# Fitting a minibinder to an organic solvent tolerance-like domain

The surface this binder covers is an exposed β-strand edge, the hydrophobic side chains beside it and the charged residues at either end. It belongs to an organic solvent tolerance-like N-terminal domain-containing protein.

Target sequence: MTRTIAATFLAATLAASAGWAQSNVDLGGISADPDAPVEVTADSLSVNREEGTAVFSGNVLIGQGELRISAAEVQVIYSEETGDITRLLASGGVTMVTETEQAEAQTADYDIDAGQLVMEGDVLLTQGASALSAGRMVVDLDTGAAQMDGRVRTVFQQDGN

Starting minibinder, 63 residues: SRFEEEILRAKAEELAERFREEFAELGLDVRVDGDEVTVDFPPGEDAAMLGRLARFLARELEQ

The predicted pose of the binder on its target:
Amino acid sequence: MTRTIAATFLAATLAASAGWAQSNVDLGGISADPDAPVEVTADSLSVNREEGTAVFSGNVLIGQGELRISAAEVQVIYSEETGDITRLLASGGVTMVTETEQAEAQTADYDIDAGQLVMEGDVLLTQGASALSAGRMVVDLDTGAAQMDGRVRTVFQQDGN
Amino acid sequence: SRFEEEILRAKAEELAERFREEFAELGLDVRVDGDEVTVDFPPGEDAAMLGRLARFLARELEQ
Repeated sequence: MTRTIAATFLAATLAASAGWAQSNVDLGGISADPDAPVEVTADSLSVNREEGTAVFSGNVLIGQGELRISAAEVQVIYSEETGDITRLLASGGVTMVTETEQAEAQTADYDIDAGQLVMEGDVLLTQGASALSAGRMVVDLDTGAAQMDGRVRTVFQQDGN
Repeated sequence: SRFEEEILRAKAEELAERFREEFAELGLDVRVDGDEVTVDFPPGEDAAMLGRLARFLARELEQ
């Protein structure tokens, strides 16, 4: 019977399963108020009526409560019913900052109605002296939970004295 | 086509004129590049006008 060999493999998979837990990181510290007003500042706005697009560019800053997002460009999606901004698509190098975390990525997709922020492209999340990198990060702004995907790695930086 | 480009440019000029009329008191610099309207904001006026701007854009982008 090969059952004894299976027990030996279970011990090996226990060591491997410690590595598997890193694909879904619960950070619990990204604090935002998705009901707070969204504000956008920029150097300019470009509008294309045929495409139905509006793009802020030049030193773009998005603020909502404690959440701050900066980017080179942000495309804005509006509600037909209320005229409110419902979605923001940031690109050209993105930084997200809260009271306790900072994240960098190539792009970010903020669905304001869903309370979801998706960051993609060389994502680096910093919490205190610790950092995590991944290909993608999804943040639920209602709970503050984040999930990181795509070669999630811990990048420690000891006390920065 | 060339005719499509001319139609799109004319629609952009119409939008630019509506932009200038809607925000006339702000003295915004409104330009047309091809089929795109570009608005430059003077320093210190960015966020204060967002609500009014958002409602304007929602109307114009759905037409």

In the starting design, the binder's second strand and the following loop pair with target Asp43, Leu45 and Val47 through backbone hydrogen bonds. Its two helices cover target Leu45, Val47 and Phe56 and form salt bridges to Arg49 and Glu50. All structures and outcomes here are computed, so they are presumably reasonable guesses, not measurements.

Each variant is made from the current lead, initially the starting design, and compared with it.

## The loop before helix 2

What does Ala48→Leu do in the binder loop leading into helix 2? The modelled interface improves, and this variant becomes the current lead. Alanine has no lasting contact, whereas leucine rests against target Phe56 and makes a backbone hydrogen bond with Val40. The larger hydrophobic side chain may settle the loop where the backbones can pair, although contacts also shift elsewhere.

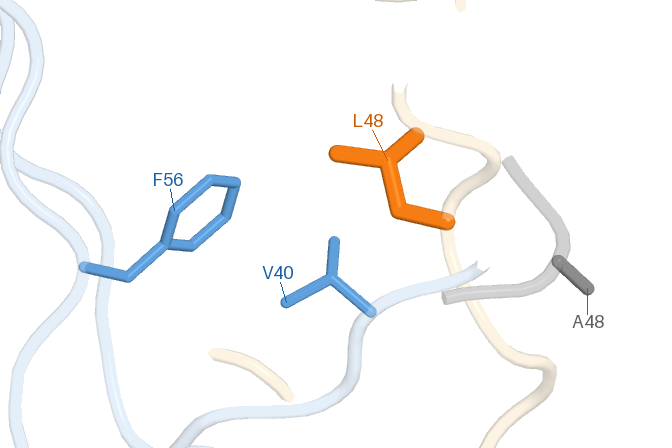
Ala48→Leu near target Val40 and Phe56, with the old binder laid onto the new pose, the old side chain gray, the new one orange and target residues blue. The close-ups each come from a single predicted structure, whose polar contacts are dashed; the discussion ignores those that don't recur across predictions.

## The helices and the adjoining loop

How does Leu15→Trp fare in the binder's first helix? It comes out behind in the prediction. Leucine touches target Val47, and tryptophan keeps that contact while reaching Arg49. The contacts alone do not explain the setback, though the bulky ring may fit awkwardly.

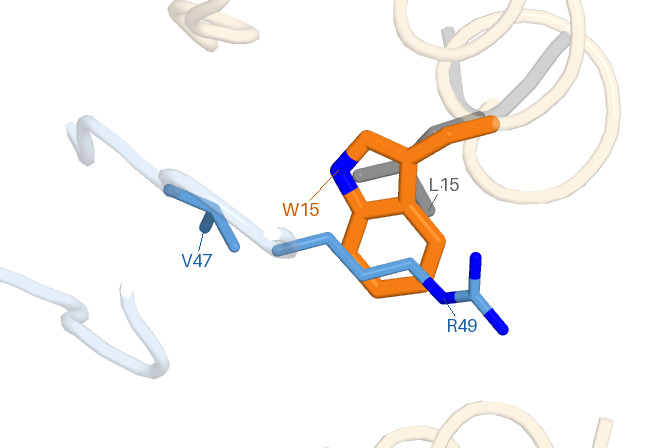
Leu15→Trp beside target Val47 and Arg49.

What follows from Leu57→Arg in binder helix 2? The modelled interface deteriorates sharply. Leucine only grazes target Val47, yet with arginine the binder has no reliable predicted placement. A charge is probably hard to accommodate so near the hydrophobic patch.

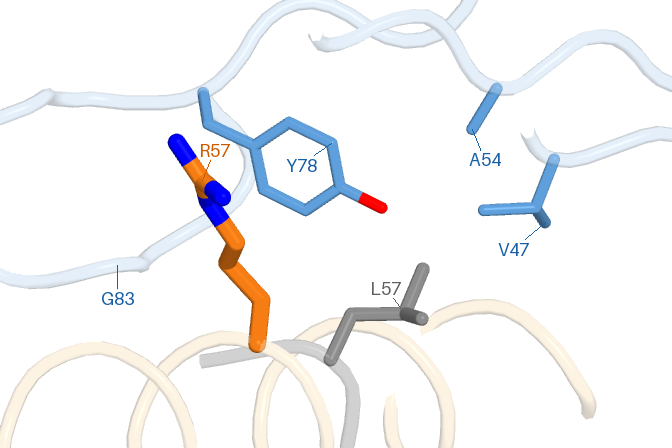
Leu57→Arg with target Val47, Ala54, Tyr78 and Gly83.

What if the binder combines Leu48→Lys in the loop with Ala58→Gln in helix 2? The pair falls behind in the prediction. Glutamine touches target Gly83 as alanine does, but lysine gives up both the Phe56 contact and the backbone bond to Val40. That points toward the loop swap, without isolating it.

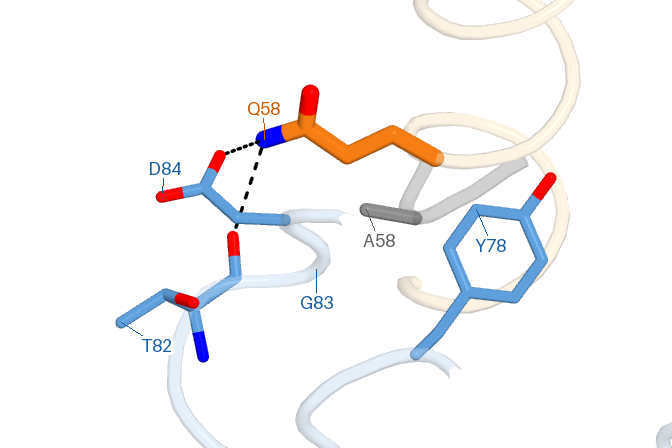
Ala58→Gln near target Tyr78, Thr82, Gly83 and Asp84.

## Along the paired strands

How does Phe41→Tyr play out, just past the binder's second strand? The modelled interface deteriorates. Phenylalanine lies against target Asp43, Ser44, Leu45 and Phe56. Tyrosine keeps the backbone bond to Asp43 but leans on Ala42 instead, suggesting that its hydroxyl steers the ring away from the hydrophobic patch.

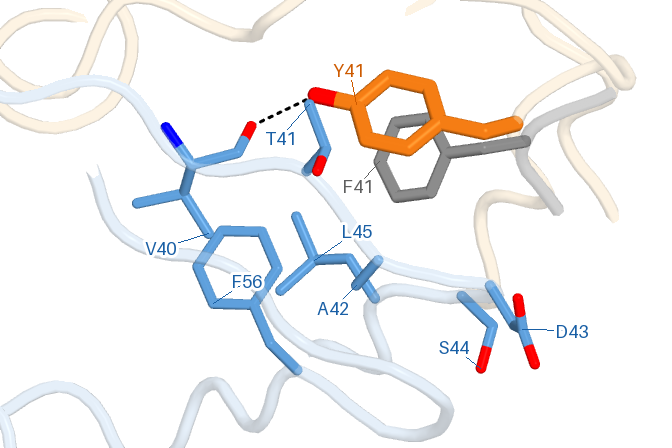
Phe41→Tyr among target Ala42, Asp43, Ser44, Leu45 and Phe56.

And Glu36→Asp in the binder's second strand, together with Phe41→Glu? This variant comes out behind in the prediction. Aspartate turns a glancing contact into a hydrogen bond with target Asn48. Glutamate retains the backbone bond to target Asp43 but none of the ring's packing, a loss that plausibly outweighs the gain.

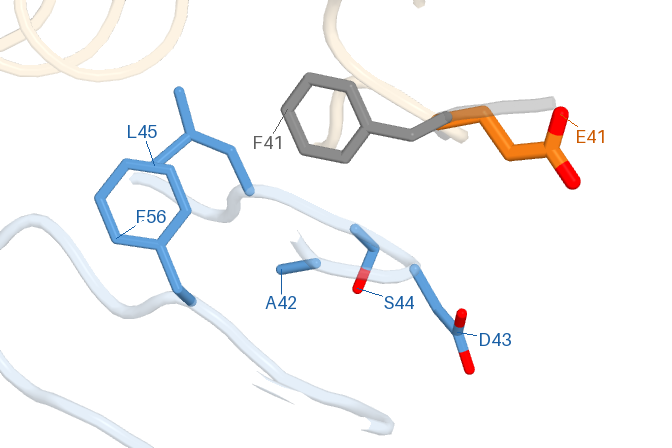
Phe41→Glu with target Asp43, Ser44, Leu45 and Phe56.

What comes of Phe19→Tyr in binder helix 1? The prediction puts it far behind. Phenylalanine covers target Leu45 and Val47, while the tyrosine variant yields no dependable complex. Only a hydroxyl is added, so the likely cost is crowding or burying a polar group without a partner.

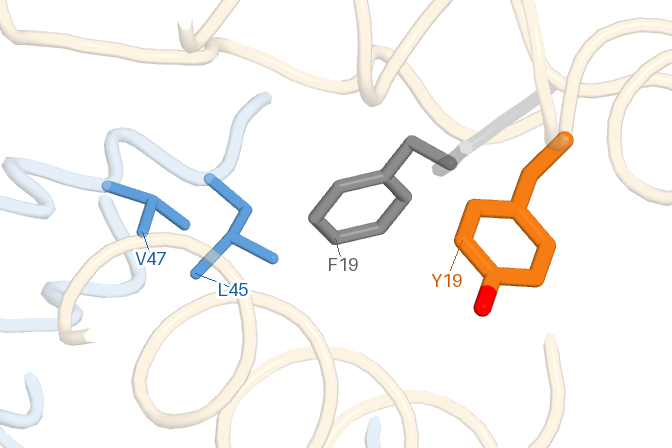
Phe19→Tyr near target Leu45 and Val47, with the variant laid onto the earlier design's pose.

Where does Phe41→Asp, in the loop after strand 2, leave the binder? Far behind in the prediction. The ring that meets target Leu45 and Phe56 is gone, and the binder's position becomes uncertain. A short, charged side chain seems a poor cover for these nonpolar residues.

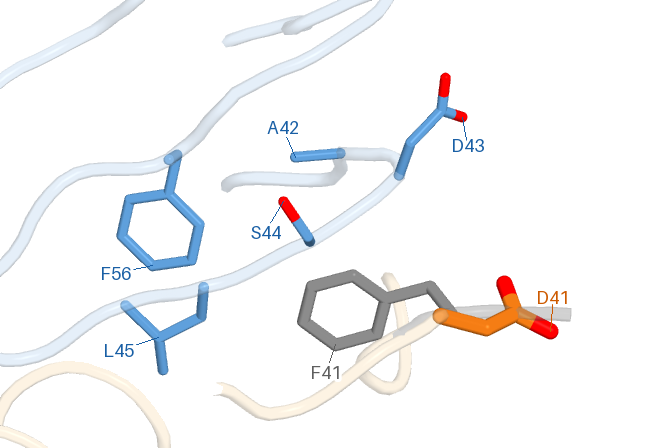
Phe41→Asp beside target Asp43, Ser44, Leu45 and Phe56.

## Helix 2 and the neighbouring hydrophobic patch

What happens when binder helix 2 takes both Gly51→Leu and Leu61→His? The modelled interface deteriorates greatly. Position 51 loses its faint touch on target Val38, and position 61 goes from brushing Gly52 to resting on Tyr78. Elsewhere, binder Phe19 leaves target Leu45, and binder Leu53 leaves target Phe56. Either swap, or both, could be disturbing the central packing.

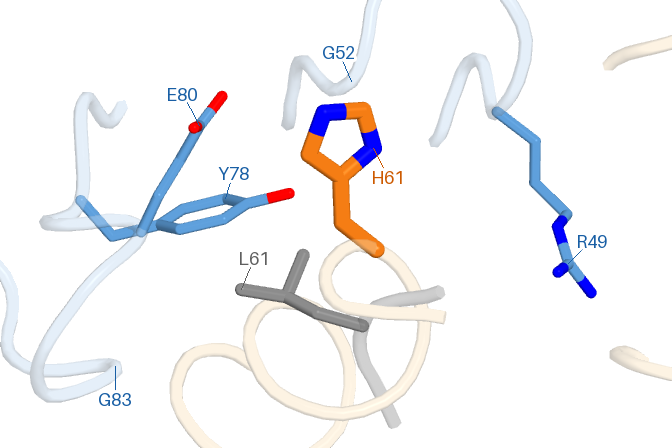
Leu61→His among target Arg49, Gly52, Tyr78 and Glu80.

How about Glu60→Ala, near the end of the same helix? It comes out far behind in the prediction. Glutamate makes a hydrogen bond with target Arg49 that involves the backbone, and with alanine no trustworthy arrangement emerges. This polar link may hold the helix end in place.

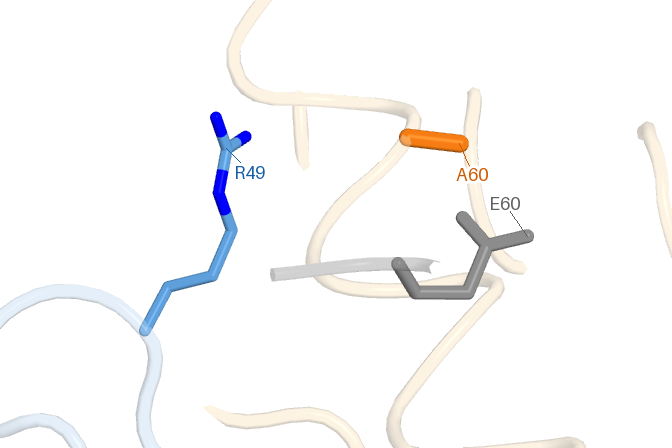
Glu60→Ala next to target Arg49.

What do Phe19→Leu in binder helix 1 and Phe41→Tyr after strand 2 do together? The modelled interface deteriorates severely. Both phenylalanines touch target Leu45 in the current lead, and without them the binder cannot be placed with confidence. Tyrosine alone does less damage, so the smaller side chain at position 19 probably adds to the loss.

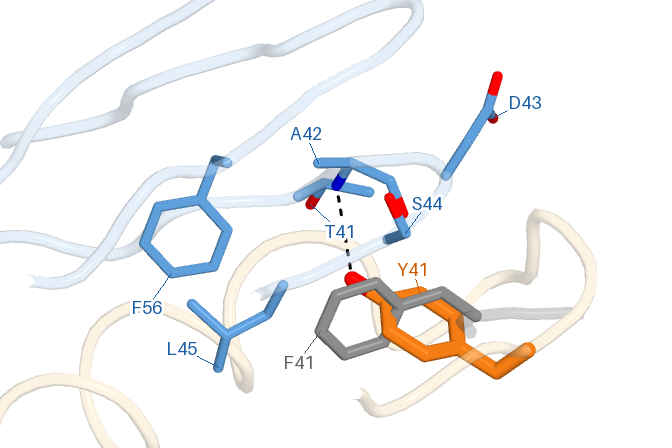
Phe41→Tyr with target Thr41, Ala42, Leu45 and Phe56.

What about Met49→Tyr and Leu50→Ile, where the binder's loop enters helix 2? The prediction is about level, so the current lead stays. Tyrosine lies on target Pro37 and Glu39 as methionine does. Isoleucine keeps the backbone bond to target Val38 and the packing on Val38 and Ile85, trading Leu88 for Val40 and Phe56. One hydrophobic fit apparently substitutes for another.

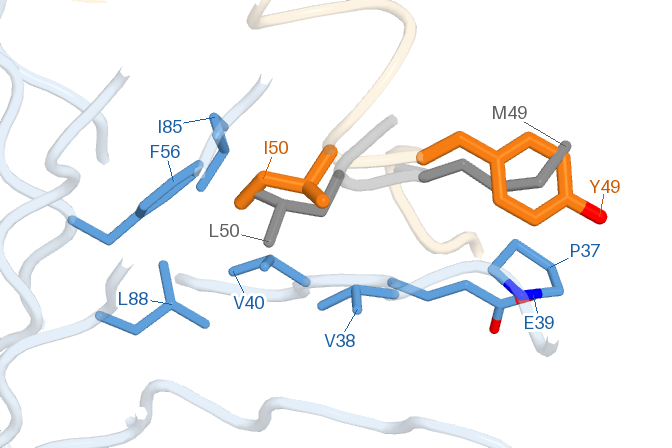
Met49→Tyr and Leu50→Ile near target Pro37, Val38, Glu39, Val40, Phe56 and Ile85.

How does the binder respond to Phe19→Ile in helix 1 plus Glu60→Asp in helix 2? It drops far behind in the prediction. The original residues engage target Leu45, Val47 and Arg49, while the variant has no credible docked position. Both swaps keep the general chemistry but shorten the reach, which may matter at either site.

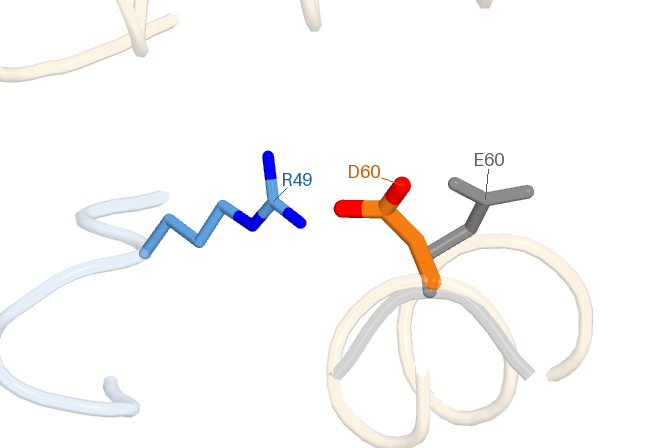
Glu60→Asp beside target Arg49.

## The rims of the interface

What is the effect of Met49→Asp in the binder's loop with Glu62→Asn at the end of helix 2? The variant comes out ahead in the prediction, and both swaps pass into the current lead. Aspartate gives up methionine's packing on target Pro37 and Glu39 and just skims Val38, while neither residue at position 62 holds a contact.

Elsewhere, binder Glu14 gains a salt bridge to target Arg49, binder Leu61 meets that same arginine, and binder Leu50 reaches target Val40. The benefit may be indirect and cannot be assigned to either swap.

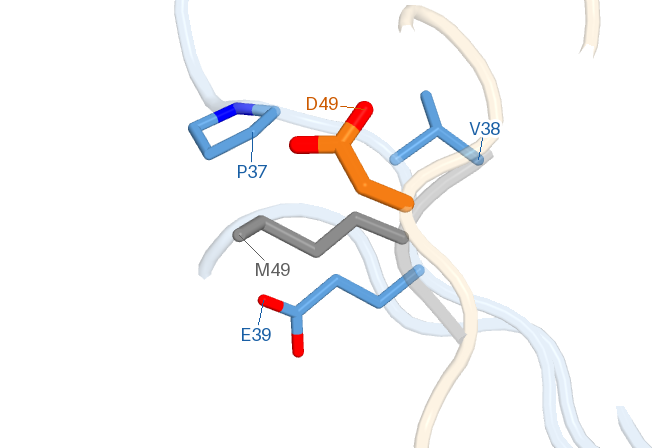
Met49→Asp with target Pro37, Val38 and Glu39.

Where do Asp49→Tyr in the loop and Leu61→Tyr in helix 2 take the binder? The modelled interface holds about steady, and neither swap is kept. Binder Tyr49 covers target Pro37 and hydrogen-bonds to Glu39, while position 61 extends from target Arg49 to Gly52, Tyr78 and Glu80. Losses elsewhere, including binder Glu14's salt bridge, may cancel these gains.

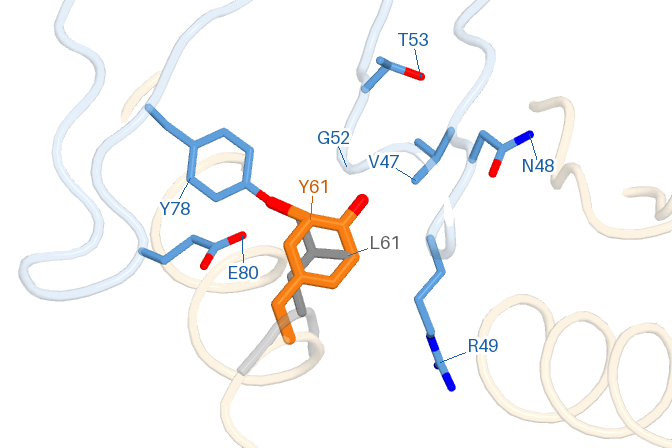
Leu61→Tyr among target Arg49, Gly52, Tyr78 and Glu80.

What results from Asp29→Glu in the binder's first strand and Leu48→Ile in its loop? They roughly tie with the current lead in the prediction and are not carried forward. Position 29 has no stable target contact either way. Isoleucine loses the packing on target Phe56 but preserves the backbone bond to Val40, hinting that this bond matters more.

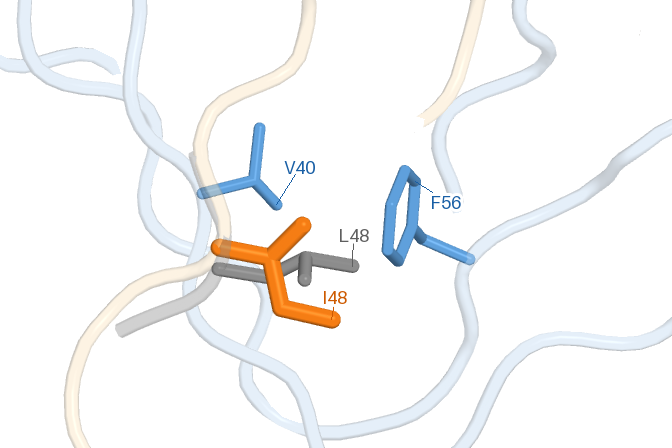
Leu48→Ile near target Val40 and Phe56.

How does Asp46→Val fare in the same binder loop? The modelled interface improves, making this the current lead. Aspartate hardly reaches target Thr41, whereas valine hydrogen-bonds to it through the backbone. Valine's side chain cannot make such a bond, so its branched shape or lack of charge may favor a suitable loop conformation. The gain comes despite some lost contacts and binder Asp49 now sitting near the similarly charged target Glu39.

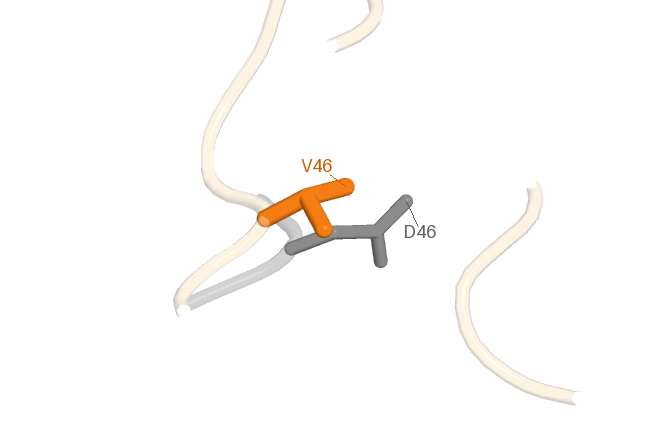
Asp46→Val, with no target residue close enough to be drawn.

What if Leu8→Asp in binder helix 1 accompanies Ala47→Ser in the loop? The prediction is essentially unchanged, and the current lead stands. Serine replaces alanine's marginal contacts with a hydrogen bond to target Glu39. Aspartate puts a negative charge beside target Glu50, where leucine packs in the current lead. The two effects may offset each other.

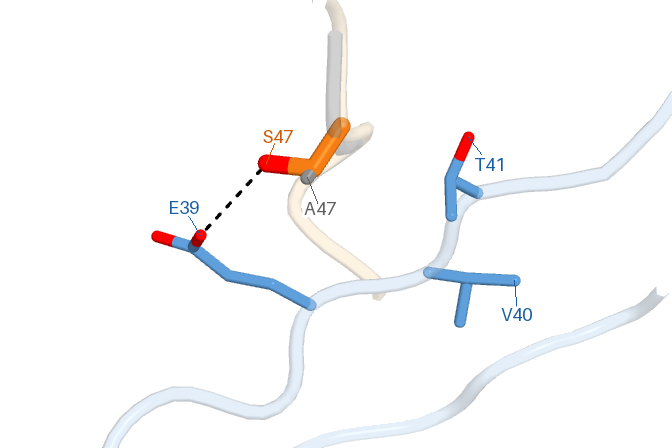
Ala47→Ser beside target Glu39, Val40 and Thr41.

## The inner face of helix 2

What does Leu53→Ser do within binder helix 2? The variant lands far behind in the prediction. Leucine spans target Leu45 and Phe56, while serine keeps no consistent contact. The small polar side chain probably leaves a gap over the hydrophobic patch.

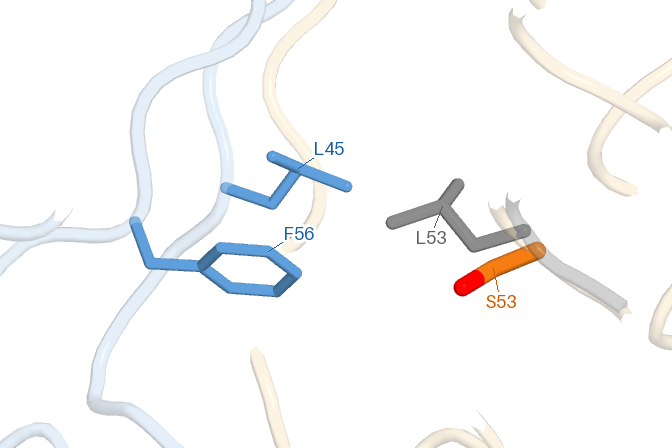
Leu53→Ser with target Leu45 and Phe56.

## The whole interface

The best design overall carries Asp46→Val, Ala48→Leu, Met49→Asp and Glu62→Asn. It comes out far ahead of the start in the prediction, with a confidently modelled interface.

Final sequence: SRFEEEILRAKAEELAERFREEFAELGLDVRVDGDEVTVDFPPGEVALDLGRLARFLARELNQ

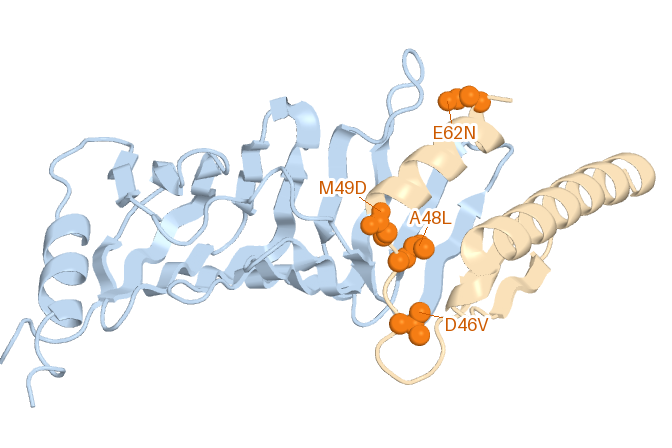
The final complex, with the target pale blue, the binder pale orange and side chains that differ from the start as orange spheres.

The predictions favor a binder that follows the target's exposed backbone. Binder Val37, Val39 and Phe41 pair with target Val47, Leu45 and Asp43, and binder Val46, Leu48 and Leu50 continue the hydrogen bonding to target Thr41, Val40 and Val38. Valine suits position 46, and either leucine or isoleucine appears to serve at 48 and 50.

Over target Leu45, Val47 and Phe56, they favor phenylalanine at binder positions 19 and 41 and leucine at 15, 53 and 57, with glutamate at 60 to reach target Arg49. Binder position 49, on the rim, accepts more varied chemistry, and added contacts there do not by themselves improve predicted binding.

The changes to avoid, by these predictions, are charges or hydroxyls over the hydrophobic patch, tryptophan at binder position 15, and shorter side chains at 19, 41, 53 and 60.